# Reading a minibinder's interface with ElaA

A phenylalanine on one helix of the protein ElaA marked the middle of this binding site, with histidines around it and a glycine-rich loop nearby. Facing it was a 93-residue minibinder.

Target sequence: MIHWQKIPFTELTTSQLYELLRLRVDVFVVEQTCPYPELDGKDCQDGVYHLIGTKDNEIIACARLLPAGTSYINVSIGRVATKGTARGDGLGHKLLSQALACCEELWPGETIDIGAQEHLTHFYQKHGFQVISDMYLEDDIPHVDMRLEK

Starting binder: GVEISEEEALERVRRVLRVAFGRLTKEEVVGLLGWVAKVADLDLEEEELAEIYREYSVEEIVEAPDELKEERGFSMEELLDELQEFLVGRDRQ

In silico complex, binder last:
């Protein structure tokens, strides 16, 4: 059973913050062998929430929920990560469904924008996102912007 | 909508696998091969998956889902979903 919490930066315990960032670094820097400044200054901005999924006292999933105007004109979701040993069994779909439910709680009725890797668009489309831009490269990976309108 | 043909799903599976081979570590590719095996109901150990990674070319692995589908009868869209779900857990944006 996964326990989901949405928590603003100032309400994360130091242990939660450490384990959340450990998951992100393990996935985005270590697993992907990509040295970049993963801590980008947005984690602590007003109105930003951190979604965490915990199983057996371990954080296994996370996403960052950004209010309108932080990264995109609209609400956005980023830093979508799952612990490698917990992947599968619909975890990615559960995580995105939870993130969308949290965004609706926080910002009822608001449009949501994401930057998606182009080869993952079908996954996001199953949750109602639609492509809204031409392809662009980020870190040499094809991306498109996608939008969920309510 | 979100509905795609089996032919389109197969092409997307091929693209996902090619992206994976160009960007993932050996350990990550072996993990992804494990997911392909799981969807195809193949009982392969980690050592066997690592051997597949070593012995088969990228193109042979990219084409394996089409060959396995004829023998094992799984949906290509289901495989695509599993592969994309695996990779979404690594999406920085």
């Amino acid at each position: 059973m996964i326990h989901w919490q949405k928590i603003p930066f100032t309400e994360l315990t130091t242990s939660q913050l450490y384990e959340l960032l450990r998951l992100r670094v393990d996935v985005f820097v270590v697993e992907q062998t990509c040295p970049y400044p993963e801590l980008d200054g947005k984690d602590c901005q007003d109105g930003v929430y951190h979604l965490i999924g915990t199983k057996d006292n371990e954080i296994i999933a996370c996403a960052r929920l950004l209010p309108a105007g932080t990264s995109y004109i609209n609400v956005s979701i980023g830093r979508v990560a799952t612990k490698g040993t917990a992947r599968g069994d619909g975890l990615g779909h559960k995580l995105l469904s939870q993130a969308l439910a949290c965004c609706e709680e926080l910002w009822p009725g608001e449009t949501i924008d994401i930057g998606a890797q182009e080869h993952l668009t079908h996954f996001y489309q199953k949750h109602g996102f639609q492509v809204i831009s031409d392809m662009y490269l980020e870190d040499d990976i094809p991306h498109v912007d996608m939008r969920l309108e309510k | 909508g979100v509905e795609i043909s089996e032919e389109e799903a197969l092409e997307r599976v091929r693209r996902v696998l090619r992206v994976a081979f160009g960007r993932l570590t050996k350990e990550e590719v072996v993990g992804l091969l494990g997911w392909v095996a799981k969807v195809a109901d193949l009982d392969l150990e980690e050592e066997e998956l690592a051997e597949i990674y070593r012995e088969y070319s990228v193109e042979e692995i990219v084409e394996a889902p089409d060959e396995l589908k004829e023998e094992r009868g799984f949906s290509m869209e289901e495989l695509l979903d599993e592969l994309q779900e695996f990779l979404v857990g690594r999406d920085r944006q």

The binder's fifth helix crossed that phenylalanine, F123, and its tail reached toward target F28 and Y36. All structures and binding effects here were computed, and would need experiments to confirm them.

## Helix 5 and the start of the tail

The first mutant carried E85Q. Binder E85 had hydrogen-bonded to the backbone of target G90, L91 and G92, and rested against H93 and F123. The mutant ranked about level with the starting design, which remained the running best. Q85 bonded to the backbone of H93 instead, suggesting that a neutral amide could make a comparable arrangement.

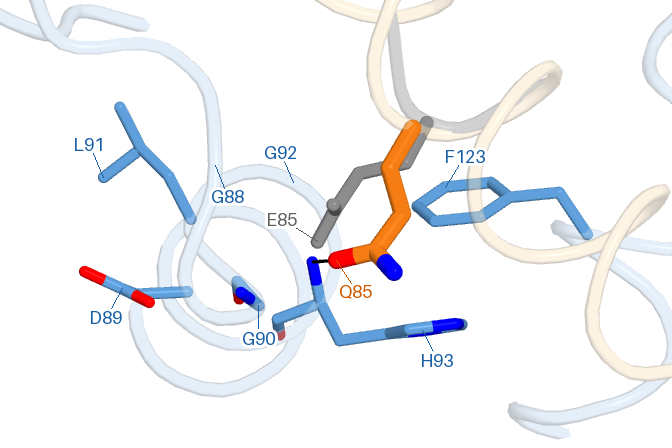
Binder E85Q beside target G90 to H93 and F123, with the old side chain gray, the new one orange and target residues blue. In every panel, a dashed line is a polar contact in that particular model; the discussion ignores those that don't recur across predictions.

D81H replaced a binder aspartate that hydrogen-bonded to target H93 and formed a salt bridge with K126. It ranked worse and was dropped. The mutant could not be placed reliably on the target, but losing the charge pair was a plausible cause.

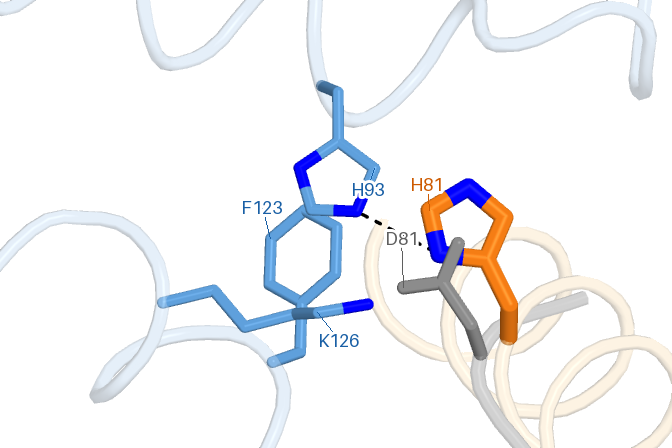
Binder D81H with target H93, F123 and K126.

Binder L87, which only grazed target H119 and L120, was changed in L87D. This mutant scored below the running best. Its modelled position was too uncertain to read contacts from, though a carboxylate near the target's leucine may have been costly to strip of water.

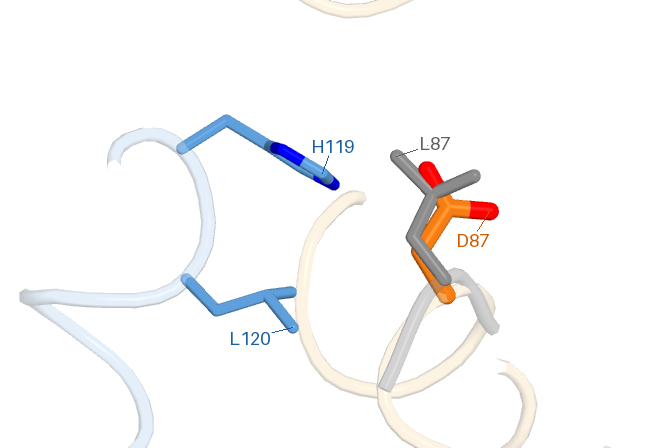
Binder L87D near target H119 and L120.

D91I altered the binder's tail, where D91 touched target L120, hydrogen-bonded to Y124 and paired with the backbone of V80. Predicted binding hardly changed, and the mutation was not kept. I91 retained the backbone bond and lay against V80 and Y124. Nonpolar contact perhaps offset the loss of the bond to Y124 and of binder G89's bond to target T82.

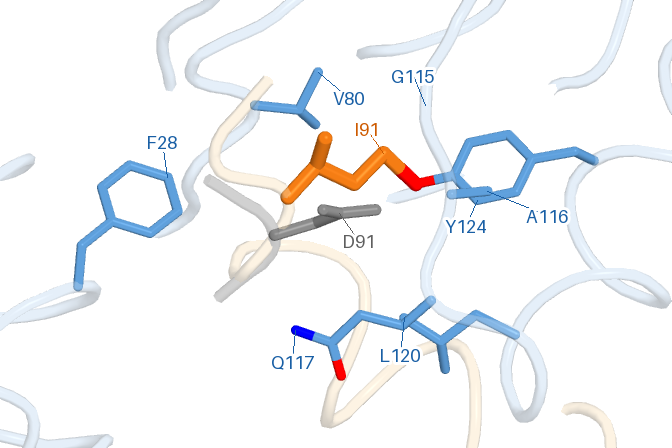
Binder D91I among target V80, L120 and Y124.

E85D shortened the binder glutamate that bonded to the backbone of target G90 through G92. The mutant ranked far better and became the running best. D85 kept those bonds and also engaged the backbone of H93, although binder D91 lost its bond to target V80. A target helix began here, and a helix's first turn offers free NH groups that suit a carboxylate. Aspartate probably fitted them better than the longer glutamate or glutamine.

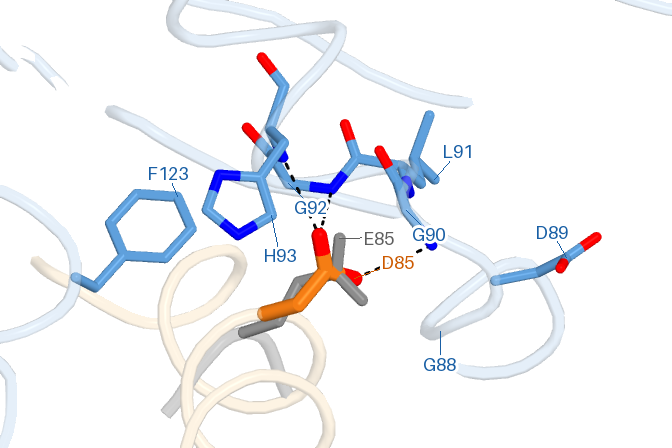
Binder E85D beside target G90, L91, G92 and H93.

## Helix 2 opposite target E31

With D85 in place, the next mutation was E28V. Binder E28 had formed a salt bridge with target R87 while lying close to the negative charge of target E31. The mutant outperformed the running best in silico and replaced it. V28 still touched E31, and binder R23, L24 and T25 gained contacts with target T33, Q32 and E31, respectively. Relief of repulsion likely let this segment settle in, outweighing the lost salt bridge.

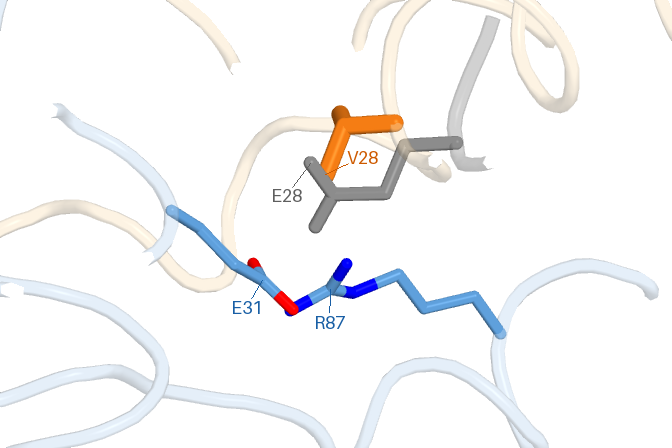
Binder E28V with target E31 and R87.

## Helix 5 between target F123 and R87

L87M exchanged the binder leucine at the edge of target H119 and L120 for methionine. It scored about the same as the running best and was set aside. M87 made similarly faint contact, while binder K38 lost a salt bridge to target D89. The position seemed to tolerate another nonpolar side chain more readily than aspartate.

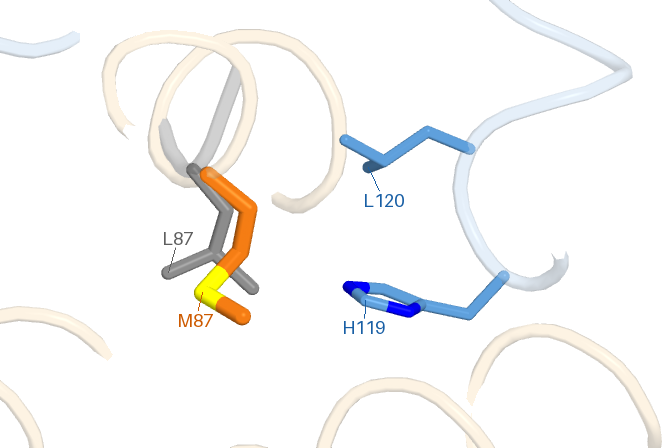
Binder L87M near target H119 and L120.

G89L added a side chain where binder G89 lightly brushed target V27, F28 and V80 through T82. The mutant was predicted to bind worse. L89 made only glancing contacts, now including Q32, Q117 and L120, so its bulk may have disturbed the end of the helix without finding a pocket.

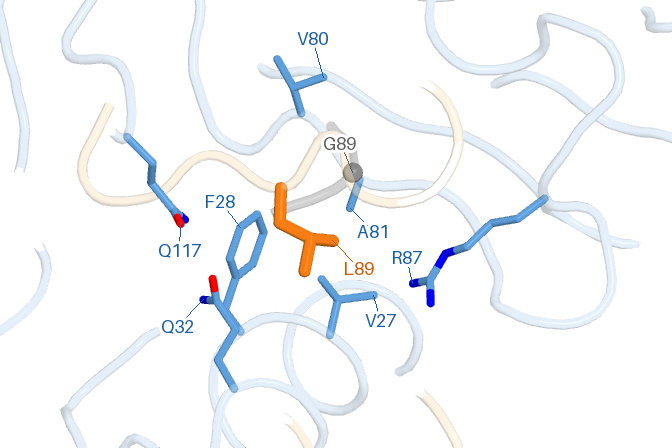
Binder G89L among target V27, F28, Q32, V80 and Q117.

Binder Q84 had hydrogen-bonded to the backbone of target H119 and F123 while lying against L120 and F123. Its mutant, Q84V, scored far below the running best. Valine preserved the packing but could not make those bonds, and binder E77 also lost its bond to target H122. Glutamine's reach and polar tip probably anchored this part of the helix.

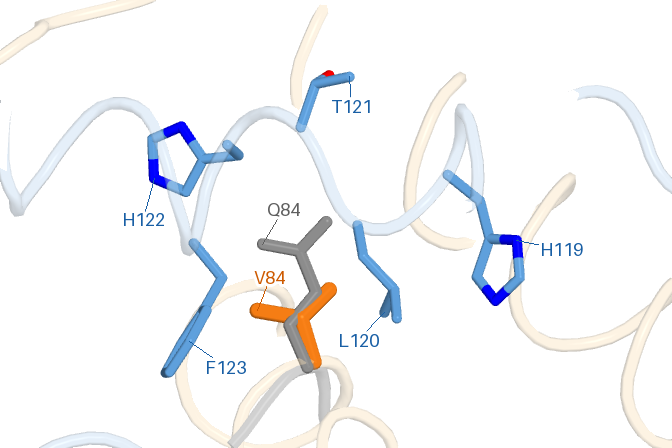
Binder Q84V against target H119 through F123.

V88L enlarged a binder valine nestled against target G92, F123 and Y124. It underperformed in silico by a wide margin. L88 kept these neighbours and reached V80, while binder V2 lost touch with target Q125. The contacts alone did not explain so large a drop; leucine may have been too big for the space.

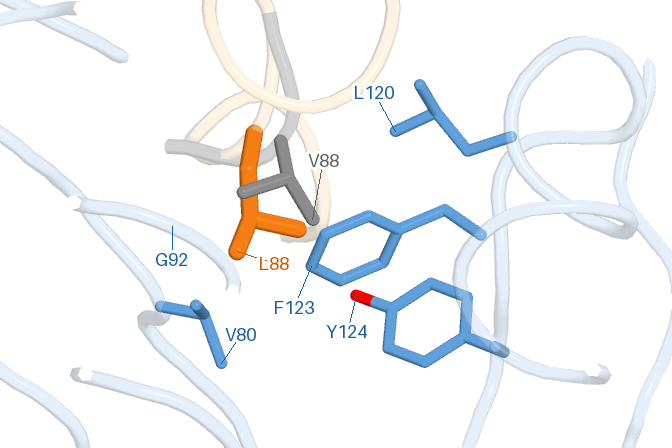
Binder V88L among target V80, G92, F123 and Y124.

In F86T, threonine replaced a binder ring that leaned on target R87. The ranking was essentially unchanged, so F86 stayed. T86 still touched R87 and bonded to it through its own backbone. Contacts elsewhere were both gained and lost, and the ring itself appeared dispensable.

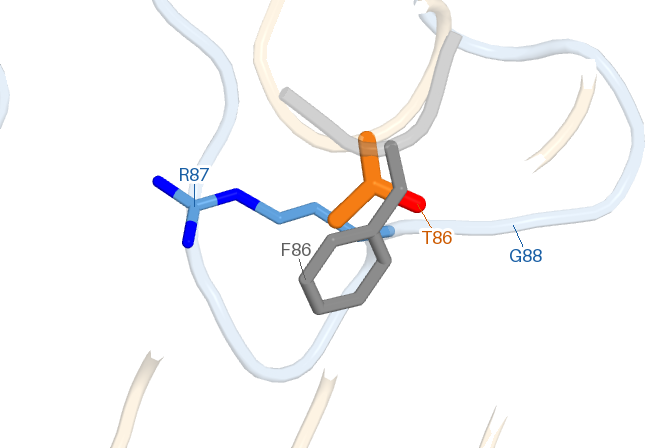
Binder F86T beside target R87 and G88.

## The end of helix 5, the tail and helix 1

R92N removed a binder arginine that lay against target F28 and Y36, bonded through its backbone to R79 and formed a salt bridge with D139. The mutant ranked alongside the running best and was not adopted. N92 only skimmed F28, R79 and E138, which suggested that the arginine's extensive contacts brought little net benefit.

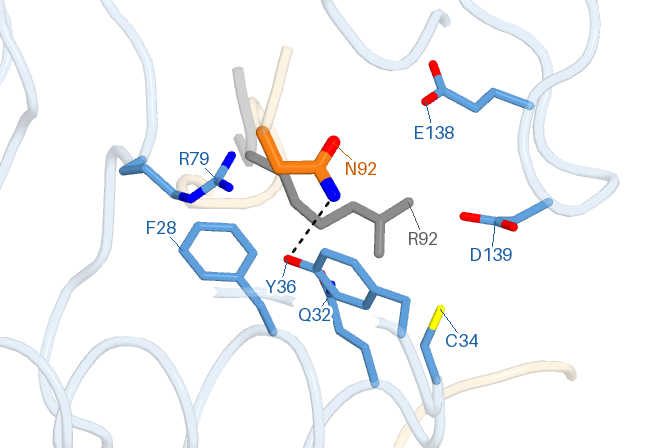
Binder R92N with target F28, Y36, R79 and D139.

The next mutant carried R90V. Binder R90 had touched target V27 and Q32, bonded through its backbone to V80 and Q117, and formed a salt bridge with E31, close to the positive R87. The mutant was predicted to bind better and became the running best. V90 packed against V27, E31 and R87 and made a backbone bond to Q32, while binder G89 regained its bond to target T82. As at binder position 28, removing repulsion seemed worth a salt bridge.

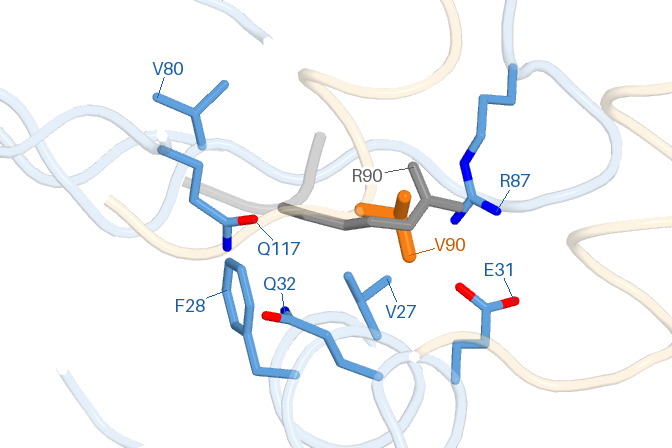
Binder R90V among target V27, E31, Q32 and R87.

L87M and D91S came together. Binder L87 had been grazing target H119 and L120, while D91 by now touched Q117 and L120 and hydrogen-bonded to H119. The double mutant scored above the running best, and both mutations were carried forward. M87 remained peripheral, S91 kept the contacts with Q117 and H119, and binder E82 gained a bond to the backbone of target D89. The earlier neutral result for L87M hinted at a role for serine, but the background had changed and D91S was never tested alone.

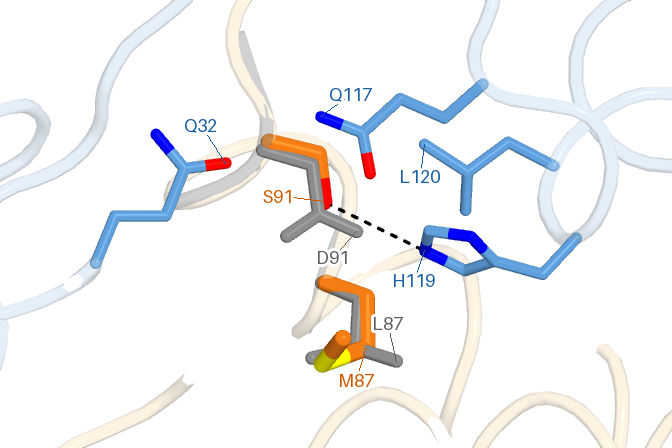
Binder L87M and D91S with target Q117, H119 and L120.

In helix 1, R23H changed a binder arginine that touched target I141 and hydrogen-bonded to T33 and the backbone of D139. Predicted binding stayed much the same, and R23 was retained. H23 kept the backbone bond to T33 and rested on D140 and I141, perhaps compensating for the lost bond to D139.

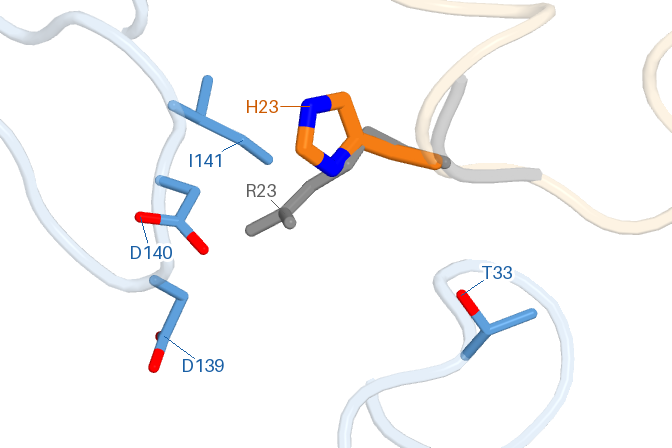
Binder R23H near target T33, D139, D140 and I141.

Before R92V, binder R92 still contacted target F28, Y36 and D139, with its backbone now bonded to Q32 and Q117. The mutant scored on a par with the running best, which stayed in place. V92 preserved those backbone bonds and touched F28 and Q32, again suggesting that the salt bridge to D139 mattered little.

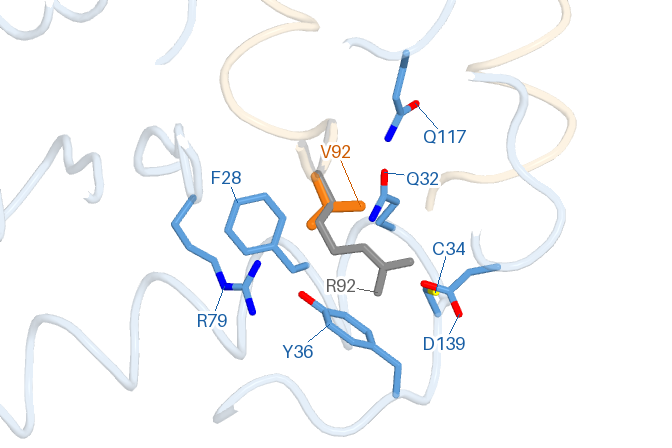
Binder R92V with target F28, Q32, Q117 and D139.

## The interface as a whole

The best design combined E28V, E85D, L87M, R90V and D91S. It ranked far better than the start, and its interface was predicted with confidence.

Final binder: GVEISEEEALERVRRVLRVAFGRLTKEVVVGLLGWVAKVADLDLEEEELAEIYREYSVEEIVEAPDELKEERGFSMEELLDELQDFMVGVSRQ

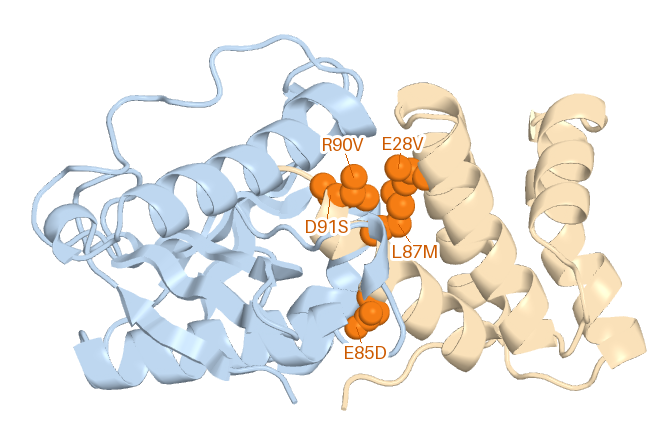
The final complex, with ElaA pale blue, the binder pale orange and side chains that differ from the start as orange spheres.

The predictions favored a binder anchored through helix 5. They preferred aspartate at position 85 for the backbone of target G90 through H93, glutamine at 84 for the backbone of H119 and F123, and a compact valine at 88 against F123 and Y124. Aspartate at 81, facing target H93 and K126, and glycine at 89 supported this core.

Around it, the predictions favored uncharged valines at binder positions 28 and 90, where target E31 and R87 put a like charge near either an acid or a base. Methionine at 87 was favored together with serine at 91, while positions 23, 86 and 92 tolerated the replacements tried. The changes to avoid, by these calculations, were extra bulk at 88 or 89, a carboxylate at 87, and loss of the acid at 81 or the amide at 84.